# A nanobody against ribosome-binding factor A

A phenylalanine on a β-strand is the most distinctive residue of this site on ribosome-binding factor A from an unclassified Spirochaetota bacterium. Around it lie isoleucines, an aspartate and several helices. All structures and outcomes described here were computed, and none came from an assay.

Target sequence: MDYRTQKLEELIKEKLSLLLVKGLKDPRLLDSFITILDVKLARDGRSAKVIISVIGSEKEKSDAIRGFESARGFIQMKIGKELRVKYIPHLYFQLDDETEDRVRLVHRLIELERGEE

Starting nanobody: QVQLQESGGGLVQAGGSLRLSCTYSGQISSIDGFGWFRQAPGKERETVATIKLDNGKTQYADAVKGRFTISRDNAKDTVYLEMNSLKPEDTAVYYCASIRSRGLYDLLNNWGQGTQVTVSS

A model of the two together, with the target as the first chain:
């Protein structure tokens, strides 16, 4: 129950939101309506769950997740520089309106649209 | 803050057409786009179509693609949803909303009152 944990979550949320405005070039992120709703650090501080909200159909939602996952390394590097932390947490991206069934459906739709399985 | 007013709903036979209008007013400097959403009885509200203000890019739900067209008339401060080849499953209350993105916590913070569309067989 550390006040520093909450401050770090808010800093990651703020920096990621700013990066979304003018640091990410993936069309799946640029052409979509996306906001960062929340960041939840794991107890060990080595990973963080990033909750995103996306306006669009199932395709736009799945494309946004794929865009964030593709840019994960770049995002982590940029945020790490700005936060001056020894280790930036590994970021996991999830949709706001998830249930386990919905998350699984979105991932299956991504695979089907790409022709993968 | 943006204020929104929908109109154009009604009863129509399957195969028919309808055009919804959403007139907006107020400060749009923080608005990145508009969208049409719908909610059928017993179902969750779903995205129908969106349009971005900066480049005019549109998105559509699969269920309406090829039948519905979202557009914006800047001179009239109005967003339209042109609905063709209507089906009974399109029956819902349709809502217009302004969309804020990037650097904001709440994408959908201004909604209209909704307009009922009923498609009969």
């Amino acid at each position: 129950m550390d006040y520093r944990t909450q401050k770090l979550e808010e800093l990651i949320k703020e920096k990621l939101s700013l990066l979304l405005v003018k640091g990410l070039k993936d069309p799946r992120l640029l052409d979509s309506f996306i906001t960062i709703l929340d960041v939840k650090l794991a107890r060990d501080g080595r990973s963080a769950k990033v909750i995103i909200s996306v306006i669009g159909s199932e395709k736009e939602k799945s494309d946004a997740i794929r865009g964030f996952e593709s840019a994960r390394g770049f995002i982590q590097m940029k945020i790490g520089k700005e936060l001056r932390v020894k280790y930036i947490p590994h970021l996991y991206f999830q949709l706001d309106d998830e249930t386990e069934d919905r998350v699984r459906l979105v991932h299956r739709l991504i695979e089907l649209e790409r022709g993968e399985e | 803050q943006v204020q929104l007013q929908e109109s154009g709903g009604g009863l129509v036979q399957a195969g028919g057409s309808l055009r919804l209008s959403c007139t907006y007013s107020g400060q749009i400097s923080s608005i990145d786009g508009f969208g049409w959403f719908r909610q059928a009885p017993g179902k969750e509200r779903e995205t129908v179509a969106t349009i971005k203000l900066d480049n005019g890019k549109t998105q559509y739900a699969d269920a309406v693609k090829g039948r519905f067209t979202i557009s914006r008339d800047n001179a009239k401060d109005t967003v339209y949803l042109e609905m063709n080849s209507l089906k009974p499953e399109d029956t819902a209350v349709y809502y217009c909303a302004s969309i804020r993105s990037r650097g904001l916590y709440d994408l959908l913070n201004n909604w209209g009152q909704g307009t009922q569309v009923t498609v009969s067989s």

Residues are numbered sequentially along each chain, without an antibody numbering scheme. Every swap was in the nanobody, and each variant was compared with its parent, the best design up to that point.

## CDR3 and the target's strands

The first swap, L108I, changed a CDR3 leucine that rested against target I55. It was predicted to be helpful, and the variant became the parent. Isoleucine kept the same partner, so the contacts did not explain the gain, although its branch nearer the backbone may have given a closer fit.

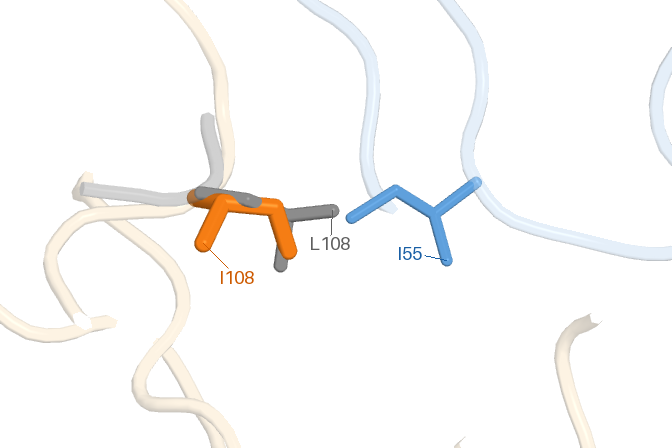
L108I beside target I55, with the old side chain in gray, the new one in orange and target residues in blue. In every panel, a dashed line is a polar contact in that particular model; a bond that most other predictions lack is treated as absent in the text.

Next door, L107S replaced a leucine that lay across target F33, I34, T35 and I55. Predicted affinity decreased. Serine hydrogen-bonded to target T35 and still met I55, but the pose shifted and the binder's R102 lost hydrogen bonds to the target backbone. The new polar contact probably could not repay the lost hydrophobic cover.

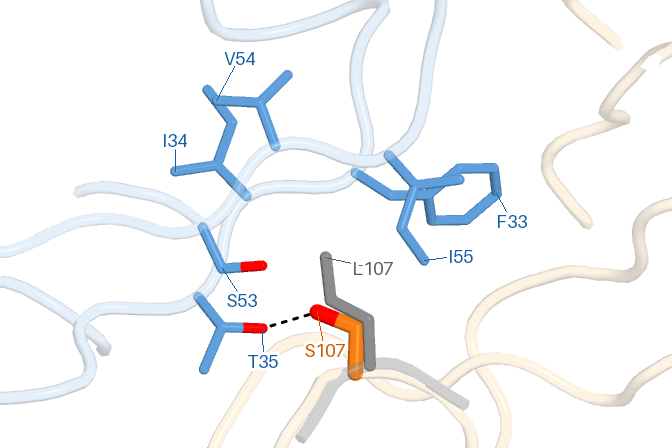
L107S with target F33, I34, T35 and I55.

L107H put a polar ring in place of the same leucine. This variant was also predicted to bind worse. In a shifted pose, histidine hydrogen-bonded to target T35 and S53 but left F33 and I34, again suggesting that hydrogen bonds were a poor trade for nonpolar contact here.

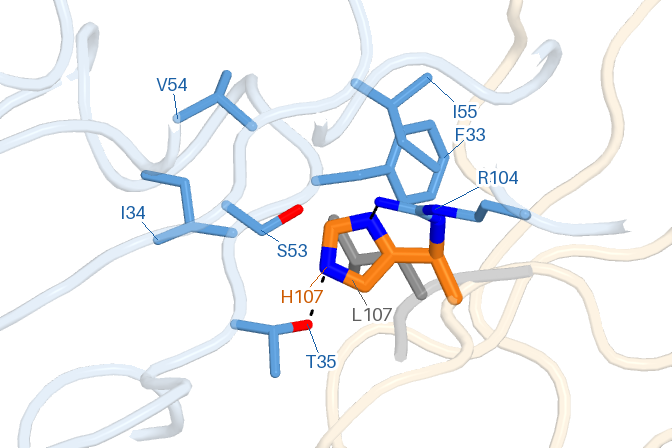
L107H with target F33, T35, S53 and I55.

## The surface around target F33 and D31

K52R/I99Y changed a CDR2 lysine touching target D31 and F33, and a CDR3 isoleucine touching target F33 and I55. The predicted loss was large. The variant could not be placed reliably on the target. Both replacements were bulkier and may have crowded F33, but their effects could not be separated.

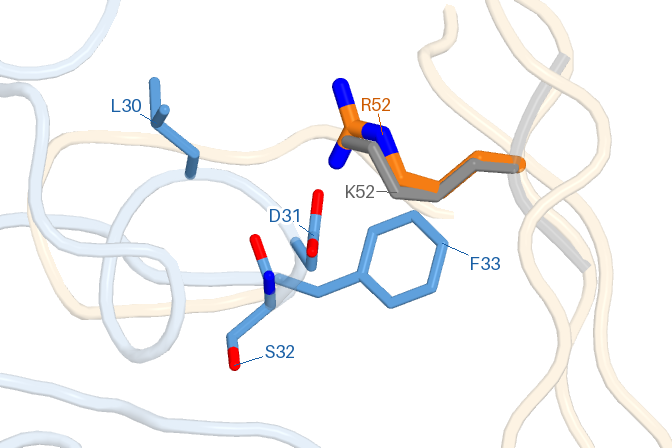
K52R, laid onto the parent's pose, with target D31, S32 and F33.

L107W exchanged the leucine spanning target F33 to T35 and I55 for the largest aromatic side chain. The predicted effect was negative. No dependable pose emerged, perhaps because the indole did not fit the space that leucine occupied in this parent.

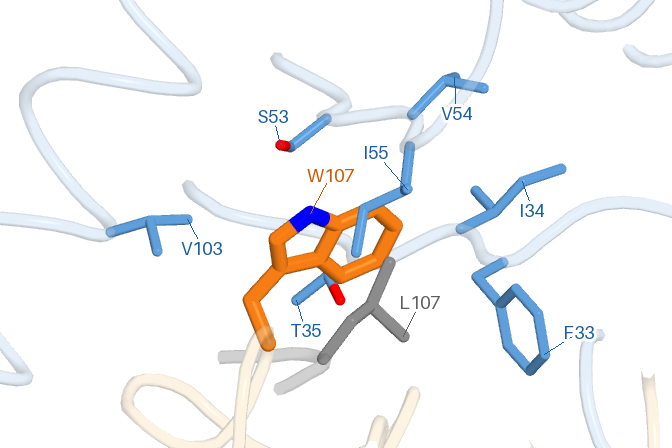
L107W with target F33, I34, T35 and I55.

G33E/I108V altered a CDR1 glycine that grazed target F33 and the isoleucine against target I55. The pair was predicted to be very harmful, and the binding geometry became uncertain. Glutamate may have forced bulk and charge against the phenyl ring, or valine may have been too short for I55.

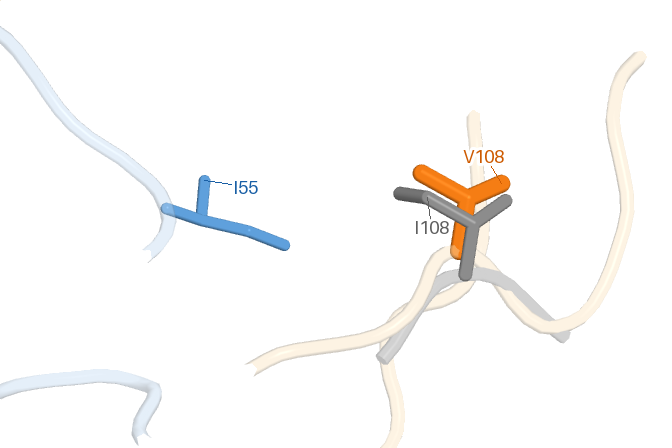
I108V, laid onto the parent's pose, with target I55.

In K57Y/D106E, the CDR2 lysine had formed a salt bridge with target D31, while the CDR3 aspartate had only brushed target V106. Predicted affinity was essentially unchanged, and the parent was kept. Tyrosine still leaned on D31, and glutamate found no steady partner. The salt bridge therefore seemed dispensable, as exposed ion pairs often are.

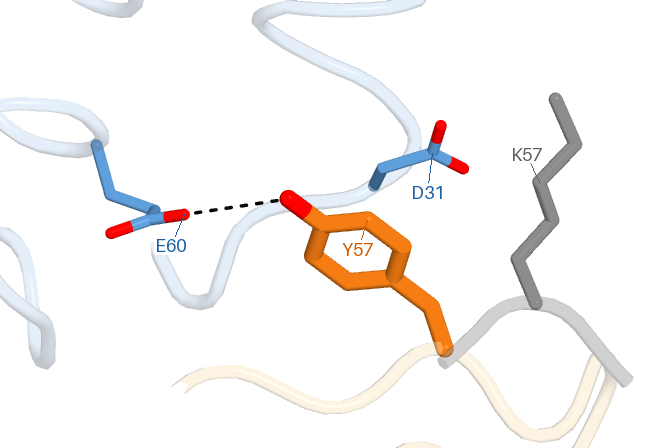
K57Y with target D31 and E60.

K57R/L107Y changed that same lysine together with the leucine over the target's strands. This variant was predicted to bind much worse and had no trustworthy pose. Since arginine preserved the charge and position 57 had already accepted a large ring, tyrosine at 107 was the likelier cause, though it was not tested alone.

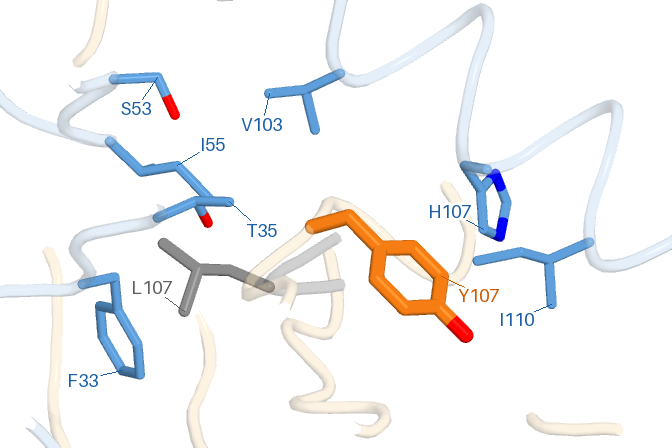
L107Y with target F33, T35, S53 and I55.

T50V/I99Y replaced a CDR2 threonine touching target F33 and the isoleucine between target F33 and I55. Predicted affinity fell steeply, and the pose was again unresolved. I99Y was common to this variant and K52R/I99Y, which suggested, without proving it, that there was too little room for a ring at 99.

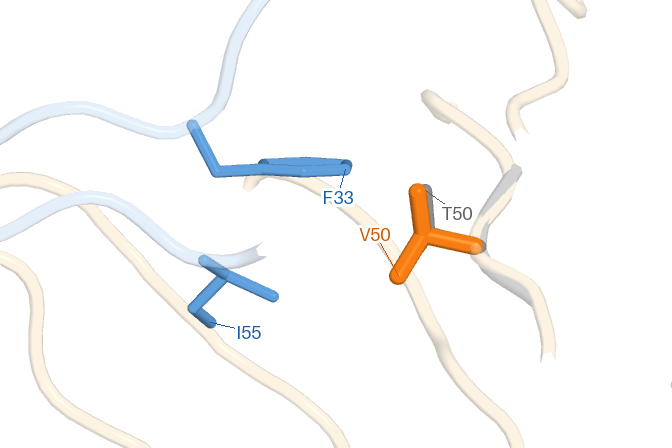
T50V, laid onto the parent's pose, with target F33 and I55.

## The strand backbone and its neighbors

D32N/D106N turned two aspartates into amides: one in CDR1 against target F33, and one in CDR3 that skimmed target V106. The result was a large predicted gain, and this variant became the parent.

The pose shifted. The binder's N106 now lay against target F33 and hydrogen-bonded to the backbone of I34, while its own backbone bonded to T35. Binder L104 reached target L18, Y105 reached target T35, and framework T47 bonded to the backbone of target G56. Meanwhile, binder N32 only grazed F33, and the K57 salt bridge disappeared. Asparagine can donate hydrogen bonds and is easier to bury than aspartate, which plausibly let CDR3 settle against the strand. Neither swap was tested alone.

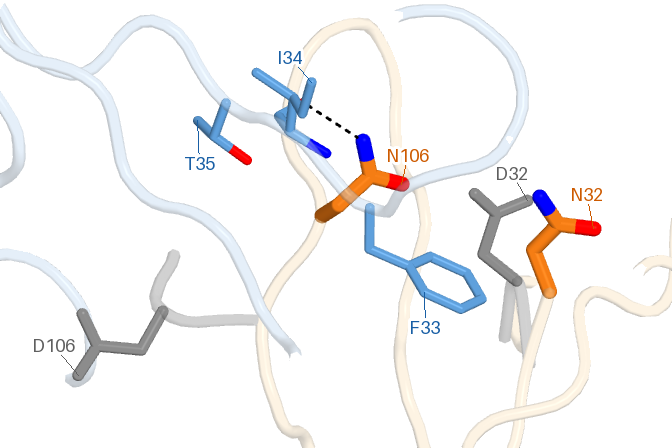
D32N/D106N, with the old binder laid onto the new pose, beside target F33, I34 and T35.

K57S/R102N shortened the lysine against target D31 and a CDR3 arginine that now formed a salt bridge with target E113. The pair was predicted to be harmless but no better, so it was not kept. Serine hydrogen-bonded to D31, while asparagine had no lasting contact. Neither positive charge appeared essential.

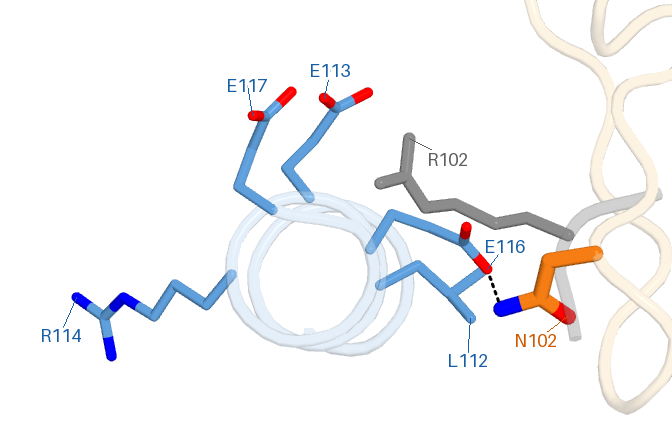
R102N with target E113, R114 and E117.

R102Y/Y105S replaced that arginine and a CDR3 tyrosine touching target T35 and E113. A predicted loss followed. The new tyrosine met target I110 and R114, but serine scarcely reached T35. Because the arginine had seemed expendable, losing the ring at 105 was a plausible cause, although the ring at 102 could also have contributed.

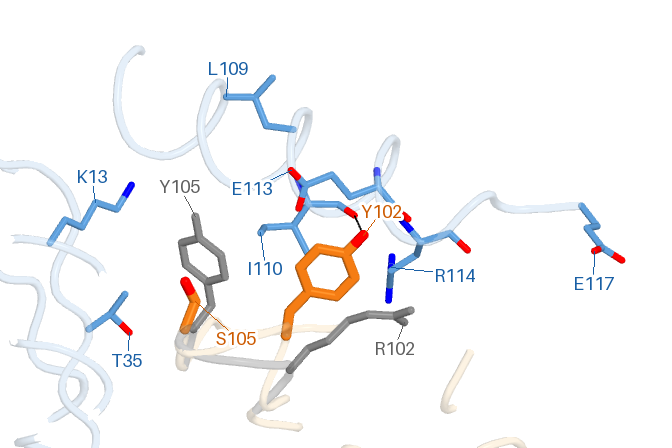
R102Y/Y105S with target T35, I110, E113 and R114.

I108A trimmed the isoleucine against target I55 to a methyl group. This single swap was predicted to be strongly harmful. Alanine hardly reached I55, and new contacts elsewhere, including binder F37 with I55, did not compensate. Position 108 apparently needed a substantial hydrophobic side chain, whether to cover the target or to support CDR3.

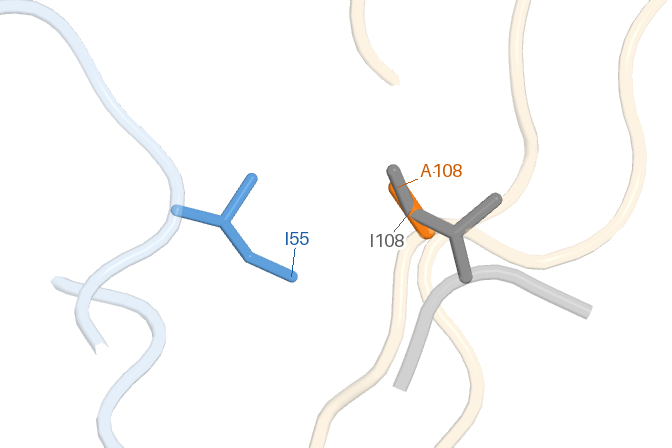
I108A with target I55.

Q59H/N106T changed two hydrogen-bonding residues. The CDR2 glutamine had bonded to target S32 and the D31 backbone, and the asparagine had held the strand from target F33 to T35. The predicted effect was severely negative, with no credible pose. Neither replacement reproduces an amide's geometry, so either could have broken this network.

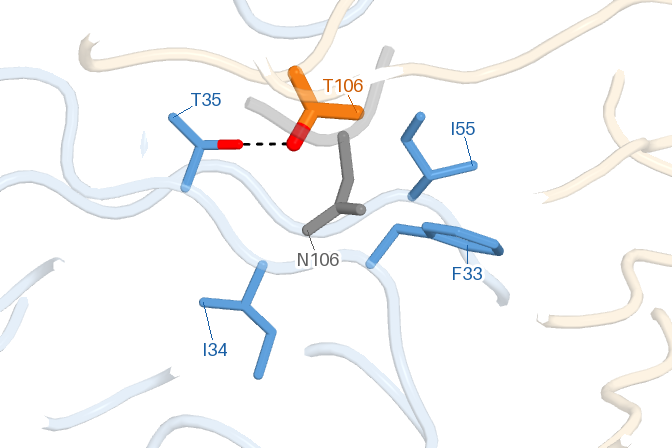
N106T with target F33, I34 and T35.

## CDR3 and the target's helices

L53F/L104V changed a CDR2 leucine with no regular target contact and a CDR3 leucine against target E14, S17 and L18. The predicted effect was neutral, and the parent stayed. Phenylalanine found no partner either, while valine met target S17 and V21, apparently exchanging one patch of helix for another.

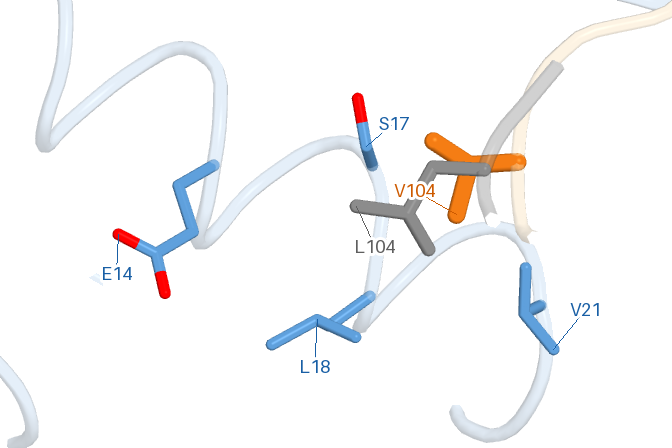
L104V, from the L53F/L104V variant, with target E14, S17, L18 and V21.

L104V was then tested alone on the same helix-facing leucine. It too left predicted affinity about the same and was not kept. Valine again touched target S17 and V21, indicating that this position tolerated a smaller side chain and that L53F had contributed little.

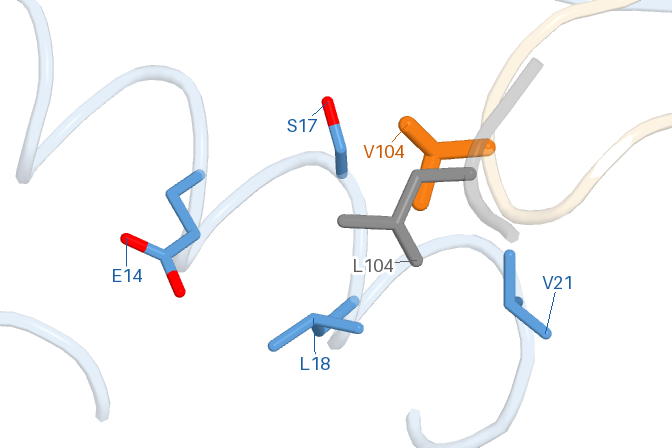
L104V alone with target E14, S17, L18 and V21.

L104Y/L107F enlarged that leucine along with L107, which in this parent lay only loosely near target I55, V106 and I110. The variant was predicted to bind better and became the parent.

Tyrosine spanned target S17, L18 and V21, phenylalanine met target I110, and binder Y105 gained a hydrogen bond to target K13. Binder I108 lost its contact with I55. The rings probably covered more of the helices, though neither could be credited alone. Rings at 107 had fared poorly in the earlier pose, but the shift with D32N/D106N had moved this position off the strand and may have made room for one.

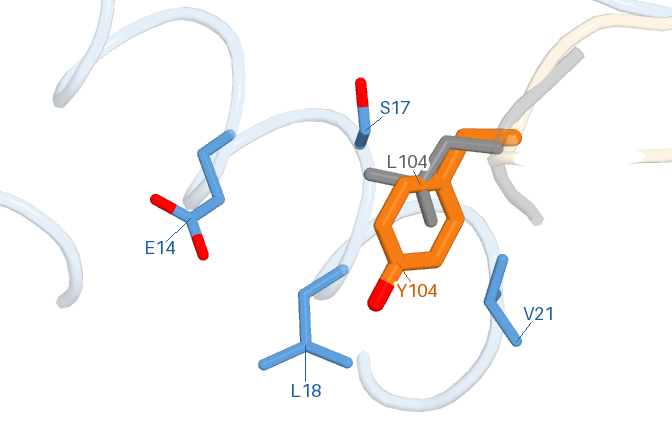
L104Y with target S17, L18 and V21.

Y105E/F107E put carboxylates in place of the tyrosine touching target K13, T35 and L37 and the phenylalanine against target I110. Predicted affinity decreased sharply. The pose shifted, binder E105 retained only T35, and E107 merely skimmed target I55. Short, charged side chains were probably poor substitutes for rings on these largely nonpolar surfaces.

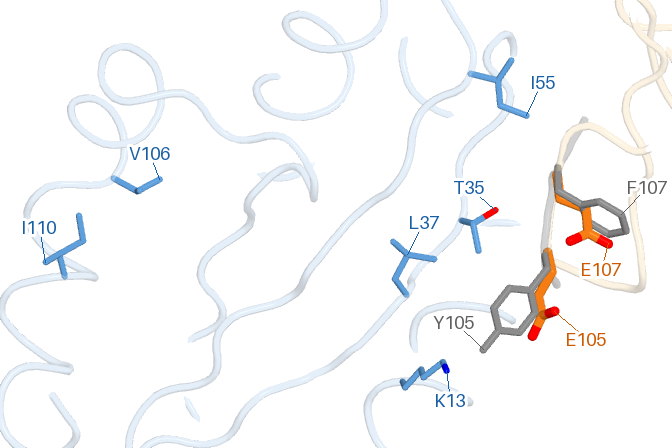
Y105E/F107E with target K13, T35, L37 and I110.

## The assembled interface

The best design carried D32N/L104Y/D106N/L107F/L108I. It was predicted to bind far better than the starting nanobody, with a confidently modelled interface.

Final nanobody: QVQLQESGGGLVQAGGSLRLSCTYSGQISSINGFGWFRQAPGKERETVATIKLDNGKTQYADAVKGRFTISRDNAKDTVYLEMNSLKPEDTAVYYCASIRSRGYYNFINNWGQGTQVTVSS

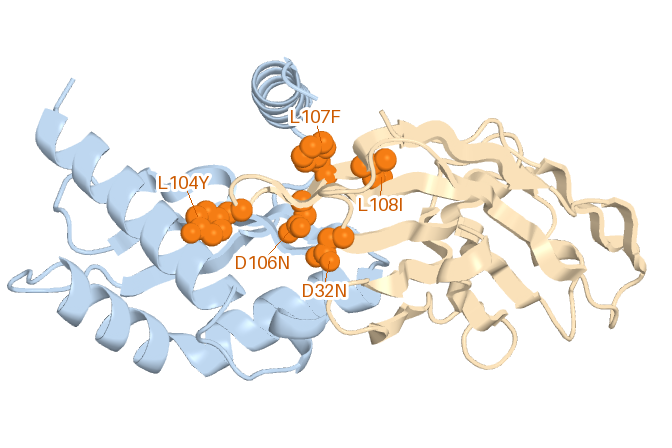
The final complex, with the target in pale blue, the binder in pale orange and side chains that differ from the start as orange spheres.

## What the target wants from a binder

The predictions favored close cover of target F33, supplied by binder N32, K52, I99 and N106, with I99 also reaching target I55. They favored neutral amides at 32 and 106 as a pair, with N106 bonding to the target's strand and Q59 to target D31 and S32. Isoleucine was the preferred residue at 108, even though its direct contact with I55 did not persist.

In the final pose, the predictions favored aromatic side chains at 104, 105 and 107, facing target S17, L18 and V21, target K13, T35 and L37, and target I110, respectively. Salt bridges from 57 and 102 appeared optional. The changes to avoid were alanine at 108, polar replacements at 107 and, on the evidence of paired swaps, tyrosine at 99, loss of the ring at 105 and loss of the amides at 59 and 106. Room for bulk at 107 appeared to depend on the pose, so that choice should be reassessed whenever CDR3 moves.